Interviewer: The target is preprotein translocase subunit TatB from Bacillota, possibly a single domain of it: MSENKYFIDARGRNCPEPVLLTRKALNSFSGEKIEVAVDSPTARENVIRMVKNKGYKISVEEKEGEYYLTITR

The starting nanobody, numbered sequentially along its chain, is: EVQLQASGGGLVQAGGSLRLSCAASGSSISSYLMAWYRQSPGKERELVAKSLGARSEYADSVKGRFTISNDAAKNTVDLQMNSLKPEDTAVYYCNAVPRGTPTLFNGGDGVWGQGTQVTVSS

Here is the predicted structure of the unmutated complex.
Amino acid sequence: MSENKYFIDARGRNCPEPVLLTRKALNSFSGEKIEVAVDSPTARENVIRMVKNKGYKISVEEKEGEYYLTITR
Amino acid sequence: EVQLQASGGGLVQAGGSLRLSCAASGSSISSYLMAWYRQSPGKERELVAKSLGARSEYADSVKGRFTISNDAAKNTVDLQMNSLKPEDTAVYYCNAVPRGTPTLFNGGDGVWGQGTQVTVSS
Repeated sequence: MSENKYFIDARGRNCPEPVLLTRKALNSFSGEKIEVAVDSPTARENVIRMVKNKGYKISVEEKEGEYYLTITR
Repeated sequence: EVQLQASGGGLVQAGGSLRLSCAASGSSISSYLMAWYRQSPGKERELVAKSLGARSEYADSVKGRFTISNDAAKNTVDLQMNSLKPEDTAVYYCNAVPRGTPTLFNGGDGVWGQGTQVTVSS
């Protein structure tokens, strides 16, 4: 199991909520990994764009139409 | 408010299997991230398995042996435990954390059920 991380469940949310929830978590993050779950390609791309613009690294795991975005510094 | 009742514990020989069940009432499990934790004597409570929908995460010590599964129709979350070892002996607790707020993954926030004892003899 991974070490501790902040998890944000943004599945079932309409734009722009996944981006807004992610930005709020990034502002509150104290050095742990952040993982965001989204369930649409649009939310995935919008979160990716936002976090890359802020200078973060991001990786994506897809499973059964869900996308798990791991965000690190 | 959700209430959780864990069951299915017992005494089993090493190599055996048990299935734990956590019945939820007062609210649907679909509104929560459901997890199983365990606590051995003298140790801190540790995350065993957490359900994230299509993906689940497991403690390294149980990967390949334990499976967490949700049943929204029965409003239960189960932990199938195979190839049990004496070191799996612990009180097992189910946990429900409301979805939609950032949460520390191993933090154990939210609501807890009462534990169910699992004892694995060598």

Designer: All structures and binding effects here are computed, not measured, and may be mistaken.

Interviewer: What does N106F, in the binder's CDR3, do?

Designer: It weakens the modelled interaction. The asparagine makes a backbone hydrogen bond with target N4, whereas the phenylalanine variant cannot be placed reliably on the target. A bulky ring may disturb this stretch of loop. The starting design remains the parent, the best design so far.

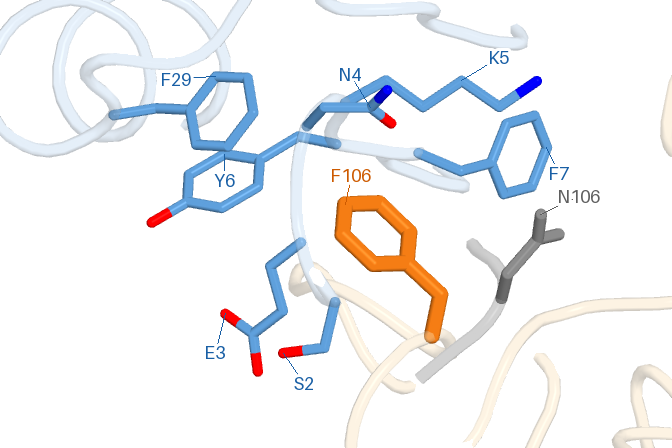
N106F is shown near target N4, K5 and Y6, with the old side chain gray, the new one orange and target residues blue. These views use one predicted model apiece and draw its polar contacts as dashes; the text counts only contacts that most of the models share.

Interviewer: What about L52M, in CDR2?

Designer: The modelled interaction is about as strong as before, so the parent stays. Like leucine, methionine rests against target F7 and Y68 and has backbone hydrogen bonds with target R11 and Y68. Binder F105 loses its packing against target F7, with no evident net cost.

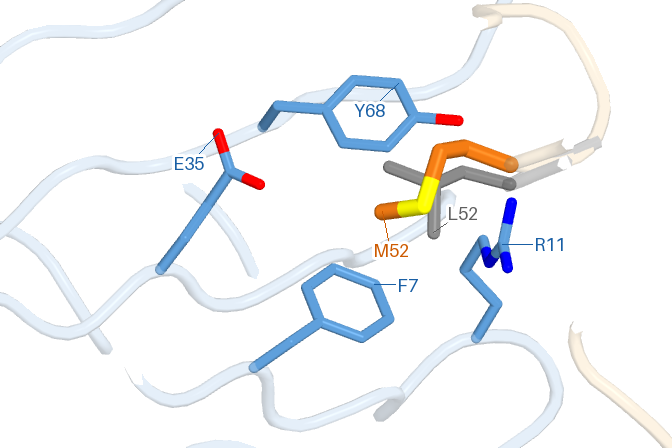
L52M is shown with target F7, R11, E35 and Y68.

Interviewer: How does L104F fare in CDR3?

Designer: The modelled interaction gets weaker, and leucine stays. It lies against target N4 and Y6, while phenylalanine yields no dependable arrangement. Both are hydrophobic, so the difficulty may be the ring's size or flat shape.

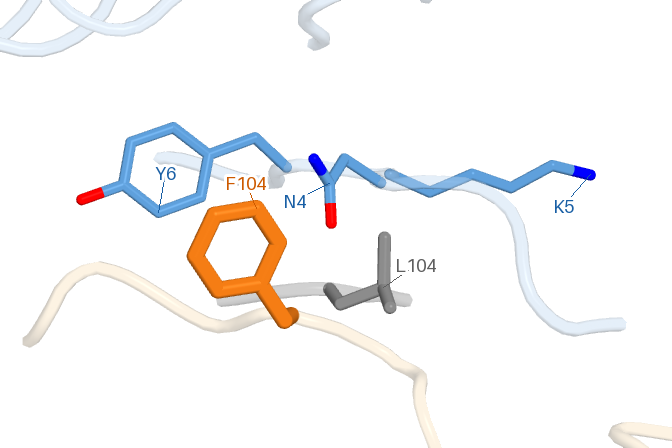
L104F is shown with target N4, K5 and Y6.

Interviewer: And its neighbour, T103V?

Designer: That leaves the modelled interaction essentially unchanged, and the edit is not kept. Either residue forms a backbone-to-backbone hydrogen bond with F7, on a target strand. Valine replaces threonine's hydroxyl with a methyl of similar size, which suggests the hydroxyl matters little in this parent.

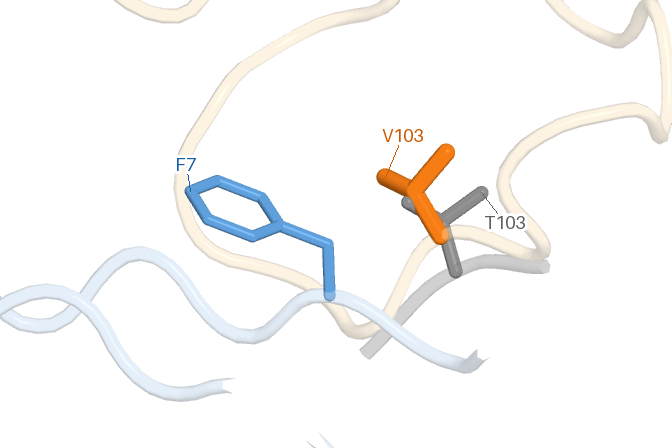
T103V is shown with target F7.

Interviewer: What happens with G107D, also in CDR3?

Designer: The modelled interaction gets stronger, and this becomes the parent. Glycine has no consistent target contact, and aspartate only grazes target N4. Meanwhile two hydrogen bonds disappear, between binder A54 and target E66 and between binder D60 and target M1. These contacts do not explain the gain.

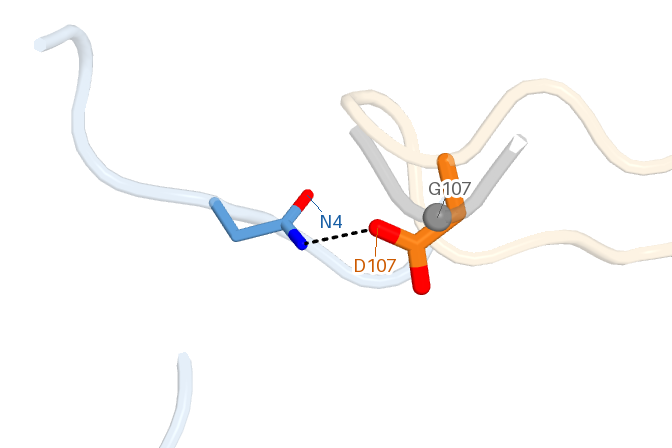
G107D is shown with target N4.

Interviewer: What does G100P do in the same loop?

Designer: It makes the modelled interaction much weaker, so it is dropped. Glycine just brushes target R13, and with proline the complex is too uncertain to interpret. Proline restricts the backbone and removes its amide hydrogen, which may rule out a shape the loop needs.

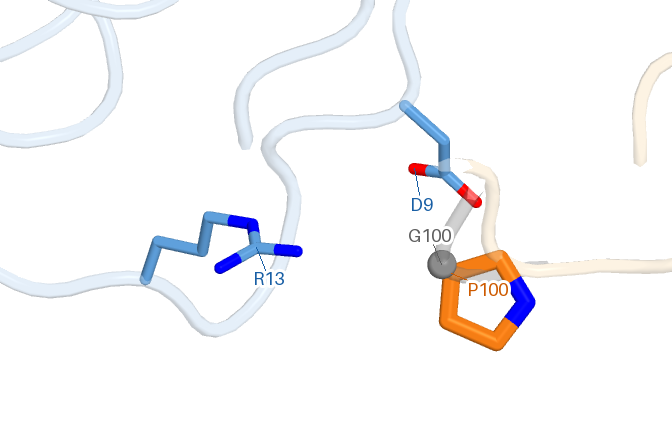
G100P is shown with target D9 and R13.

Interviewer: Back in CDR2, how does L52S compare?

Designer: The modelled interaction is far weaker, and the parent is retained. Leucine contacts the rings of target F7 and Y68, but the serine variant has no trustworthy placement. Since methionine is tolerated, serine is probably too small and polar for this aromatic patch.

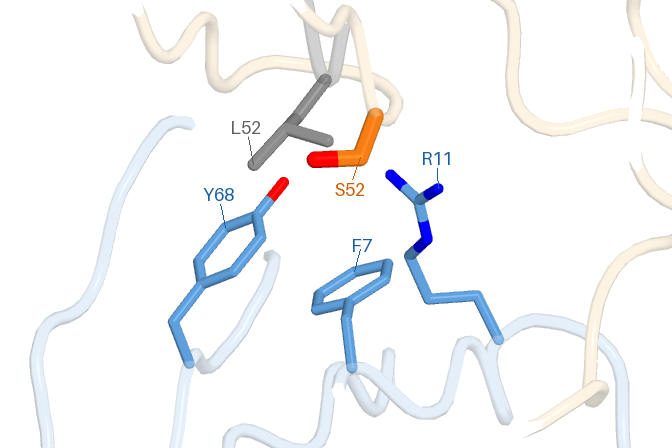
L52S is shown with target F7, R11 and Y68.

Interviewer: And L52I?

Designer: The modelled interaction gets much stronger, so the parent now carries both L52I and G107D. Isoleucine keeps the packing against target F7 and the backbone hydrogen bond with target Y68, while losing the Y68 packing and the bond with target R11. Elsewhere, binder A54 regains its backbone hydrogen bond with target E66, and binder R99 now presses against target D9. Isoleucine branches closer to the backbone than leucine, which may help the loops settle while preserving a hydrophobic contact.

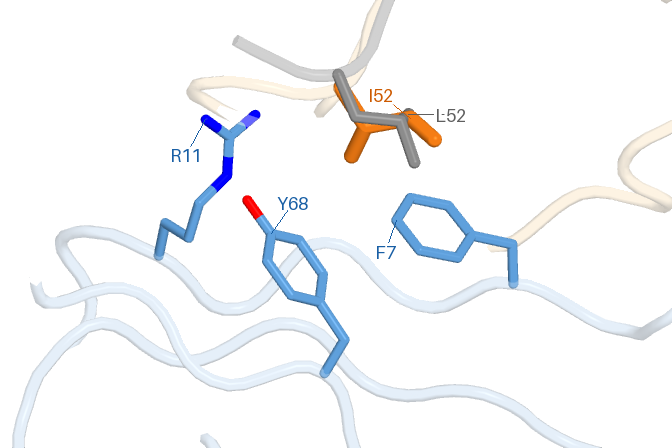
L52I is shown with target F7, R11 and Y68.

Interviewer: What comes of F105I, in CDR3?

Designer: A much weaker modelled interaction, so phenylalanine stays. Its backbone hydrogen-bonds with target N4 and K5, and it nestles against target K5 and F7. The isoleucine variant gives no reliable structure. Hydrophobicity alone seems insufficient here, and the ring's reach and broad face may help hold those backbone bonds in place.

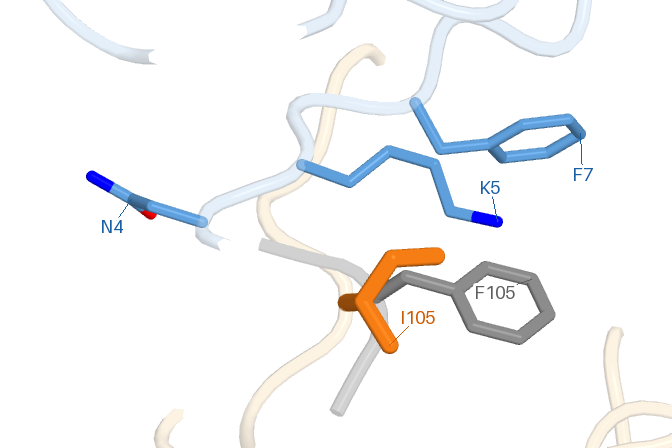
F105I is shown with target N4, K5 and F7.

Interviewer: How does the trial of G53I in CDR2 turn out?

Designer: The modelled interaction weakens sharply, and the edit is discarded. Glycine lightly touches target R11, E66 and Y68, while with isoleucine the binder's position is uncertain. There may be no room for a branched side chain, or the loop may need glycine's backbone freedom.

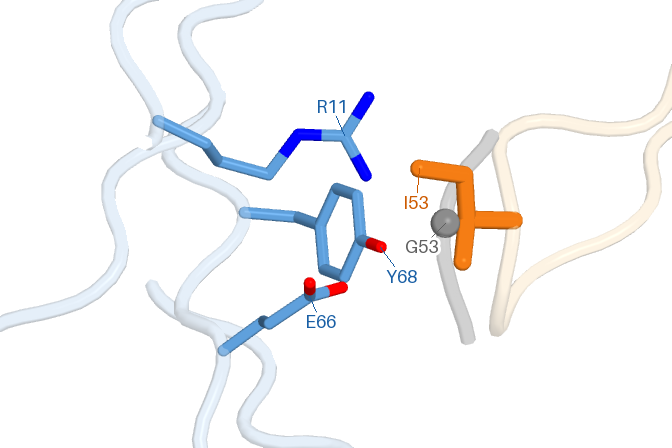
G53I is shown with target R11, E66 and Y68.

Interviewer: What about G100L, in CDR3?

Designer: The modelled interaction is again much weaker, so glycine remains. In the current parent it makes a backbone hydrogen bond with target R13, and no credible complex emerges with leucine. Because both proline and leucine do poorly, proline's rigidity cannot be the whole explanation. The position probably depends on glycine's small size or unusual backbone angles.

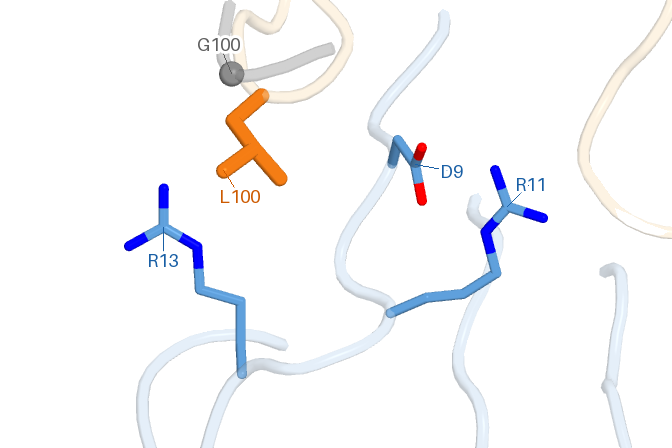
G100L is shown with target D9, R11 and R13.

Interviewer: And R99L, beside it?

Designer: That greatly weakens the modelled interaction and is not kept. Arginine lies against target D9 and forms a salt bridge with it, despite the nearby positive charge of target R11. Leucine would remove any repulsion, but also the salt bridge. Its own contacts cannot be read reliably, though losing the bridge plausibly costs more.

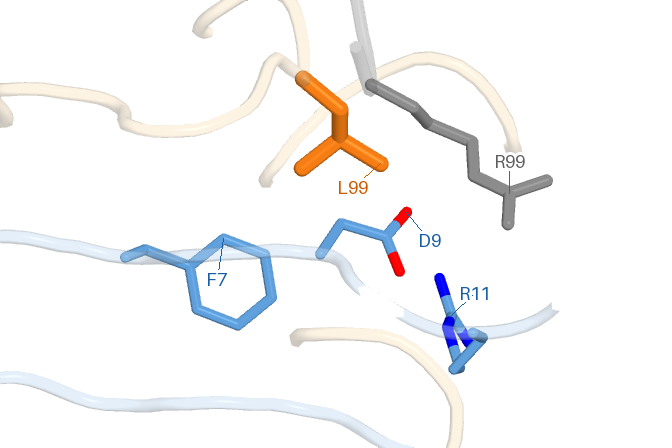
R99L is shown with target F7, D9 and R11.

Interviewer: Further along CDR3, what does D107S do?

Designer: The modelled interaction becomes far weaker, so aspartate stays. In this parent it hydrogen-bonds to target N4, whereas serine makes no lasting target contact. Binder A54 gains a backbone hydrogen bond with target Y68, which does not compensate. Aspartate outperforms both glycine and serine, suggesting that its reach or charge is useful.

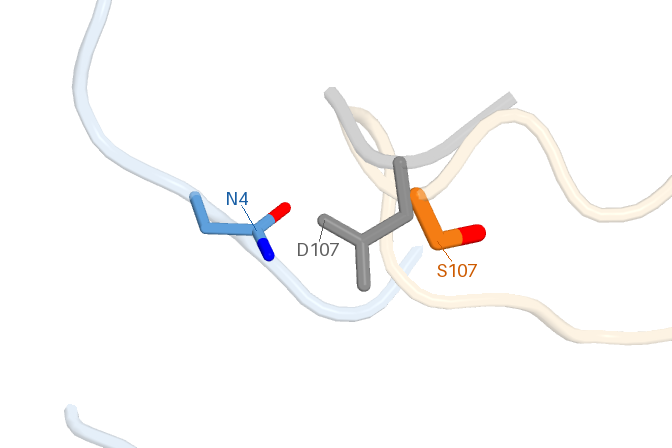
D107S is shown with target N4.

Interviewer: How does R99Y fare?

Designer: It gives a much weaker modelled interaction, leaving the parent in place. Tyrosine is large and can donate a hydrogen bond, but cannot reproduce arginine's salt bridge with target D9. That explanation is an inference, since the variant has no dependable placement.

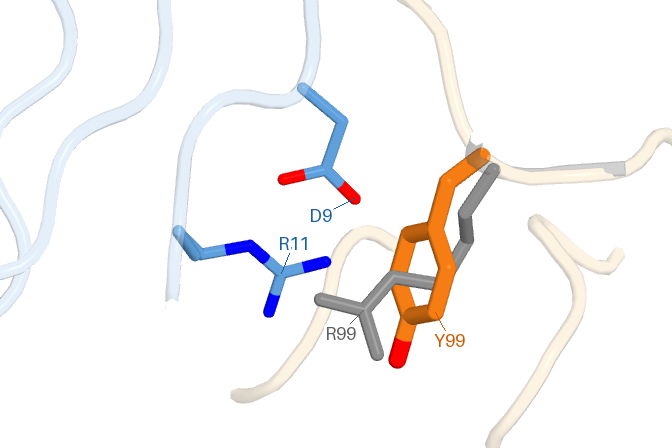
R99Y is laid onto the parent's pose, with target D9 and R11.

Interviewer: And R99K?

Designer: Here too the modelled interaction gets much weaker, and arginine is retained. Lysine keeps the positive charge, yet gives no convincing complex. Taken with leucine and tyrosine, this suggests that the contact with target D9 needs more than bulk or charge, perhaps arginine's length and its flat guanidinium group, which can engage both oxygens of a carboxylate.

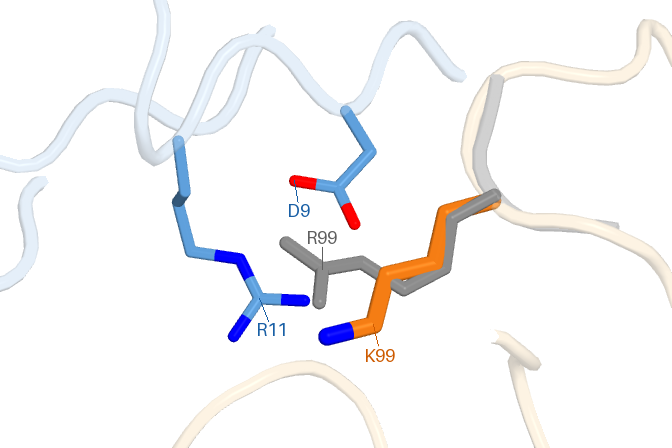
R99K is laid onto the parent's pose, with target D9 and R11.

Interviewer: What happens with T103I, in CDR3?

Designer: The modelled interaction weakens greatly, so threonine stays. Its backbone pairs with that of target F7, while the isoleucine variant cannot be positioned with confidence. Valine is tolerated, so the extra carbon may crowd this pairing. However, the valine trial uses an earlier parent, so size is not the only difference.

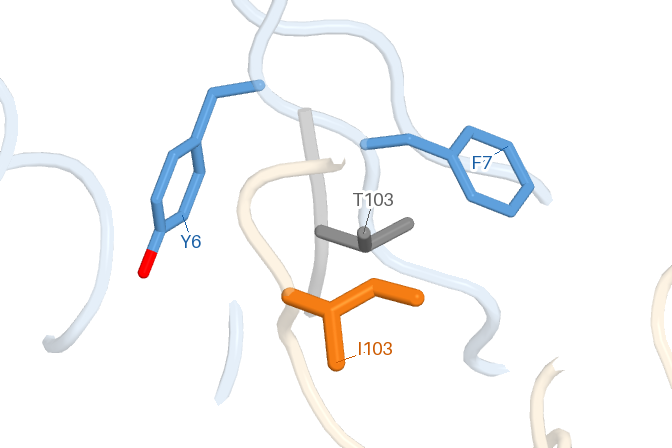
T103I is shown with target Y6 and F7.

Interviewer: Which design is best overall?

Designer: The one carrying L52I and G107D. Its modelled interaction is much stronger than the starting design's, and its interface is predicted with moderate confidence. Its sequence is: EVQLQASGGGLVQAGGSLRLSCAASGSSISSYLMAWYRQSPGKERELVAKSIGARSEYADSVKGRFTISNDAAKNTVDLQMNSLKPEDTAVYYCNAVPRGTPTLFNDGDGVWGQGTQVTVSS

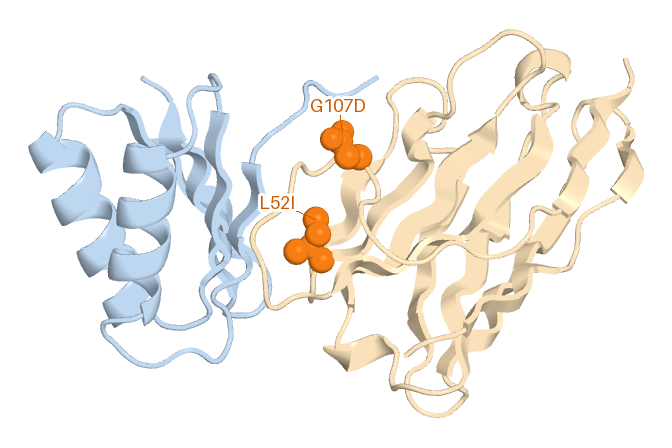
The whole final complex is shown with the target pale blue, the binder pale orange and the side chains from L52I and G107D as orange spheres.

Interviewer: What does this target want from a binder?

Designer: The predictions favor a CDR3 that runs along the target's N-terminal segment, with binder T103 and F105 pairing backbone to backbone with target F7 and K5. Around that pairing, they favor an aromatic ring at binder 105, a compact threonine or possibly valine at 103, and leucine at 104 and asparagine at 106 over phenylalanine. On either side, they prefer binder R99 facing target D9 and binder D107 facing target N4.

In CDR2, they favor a hydrophobic side chain at 52 against target F7, with isoleucine the best of those tried. Binder L33 also touches that ring, while salt bridges join binder R55 to target E35 and E61, and binder E57 to target K5, but no trial tests those positions.

In the binder, the predictions argue against a small polar residue at 52, added bulk at G53 or G100, isoleucine at 103 or 105, serine at 107, and replacing R99, even with lysine.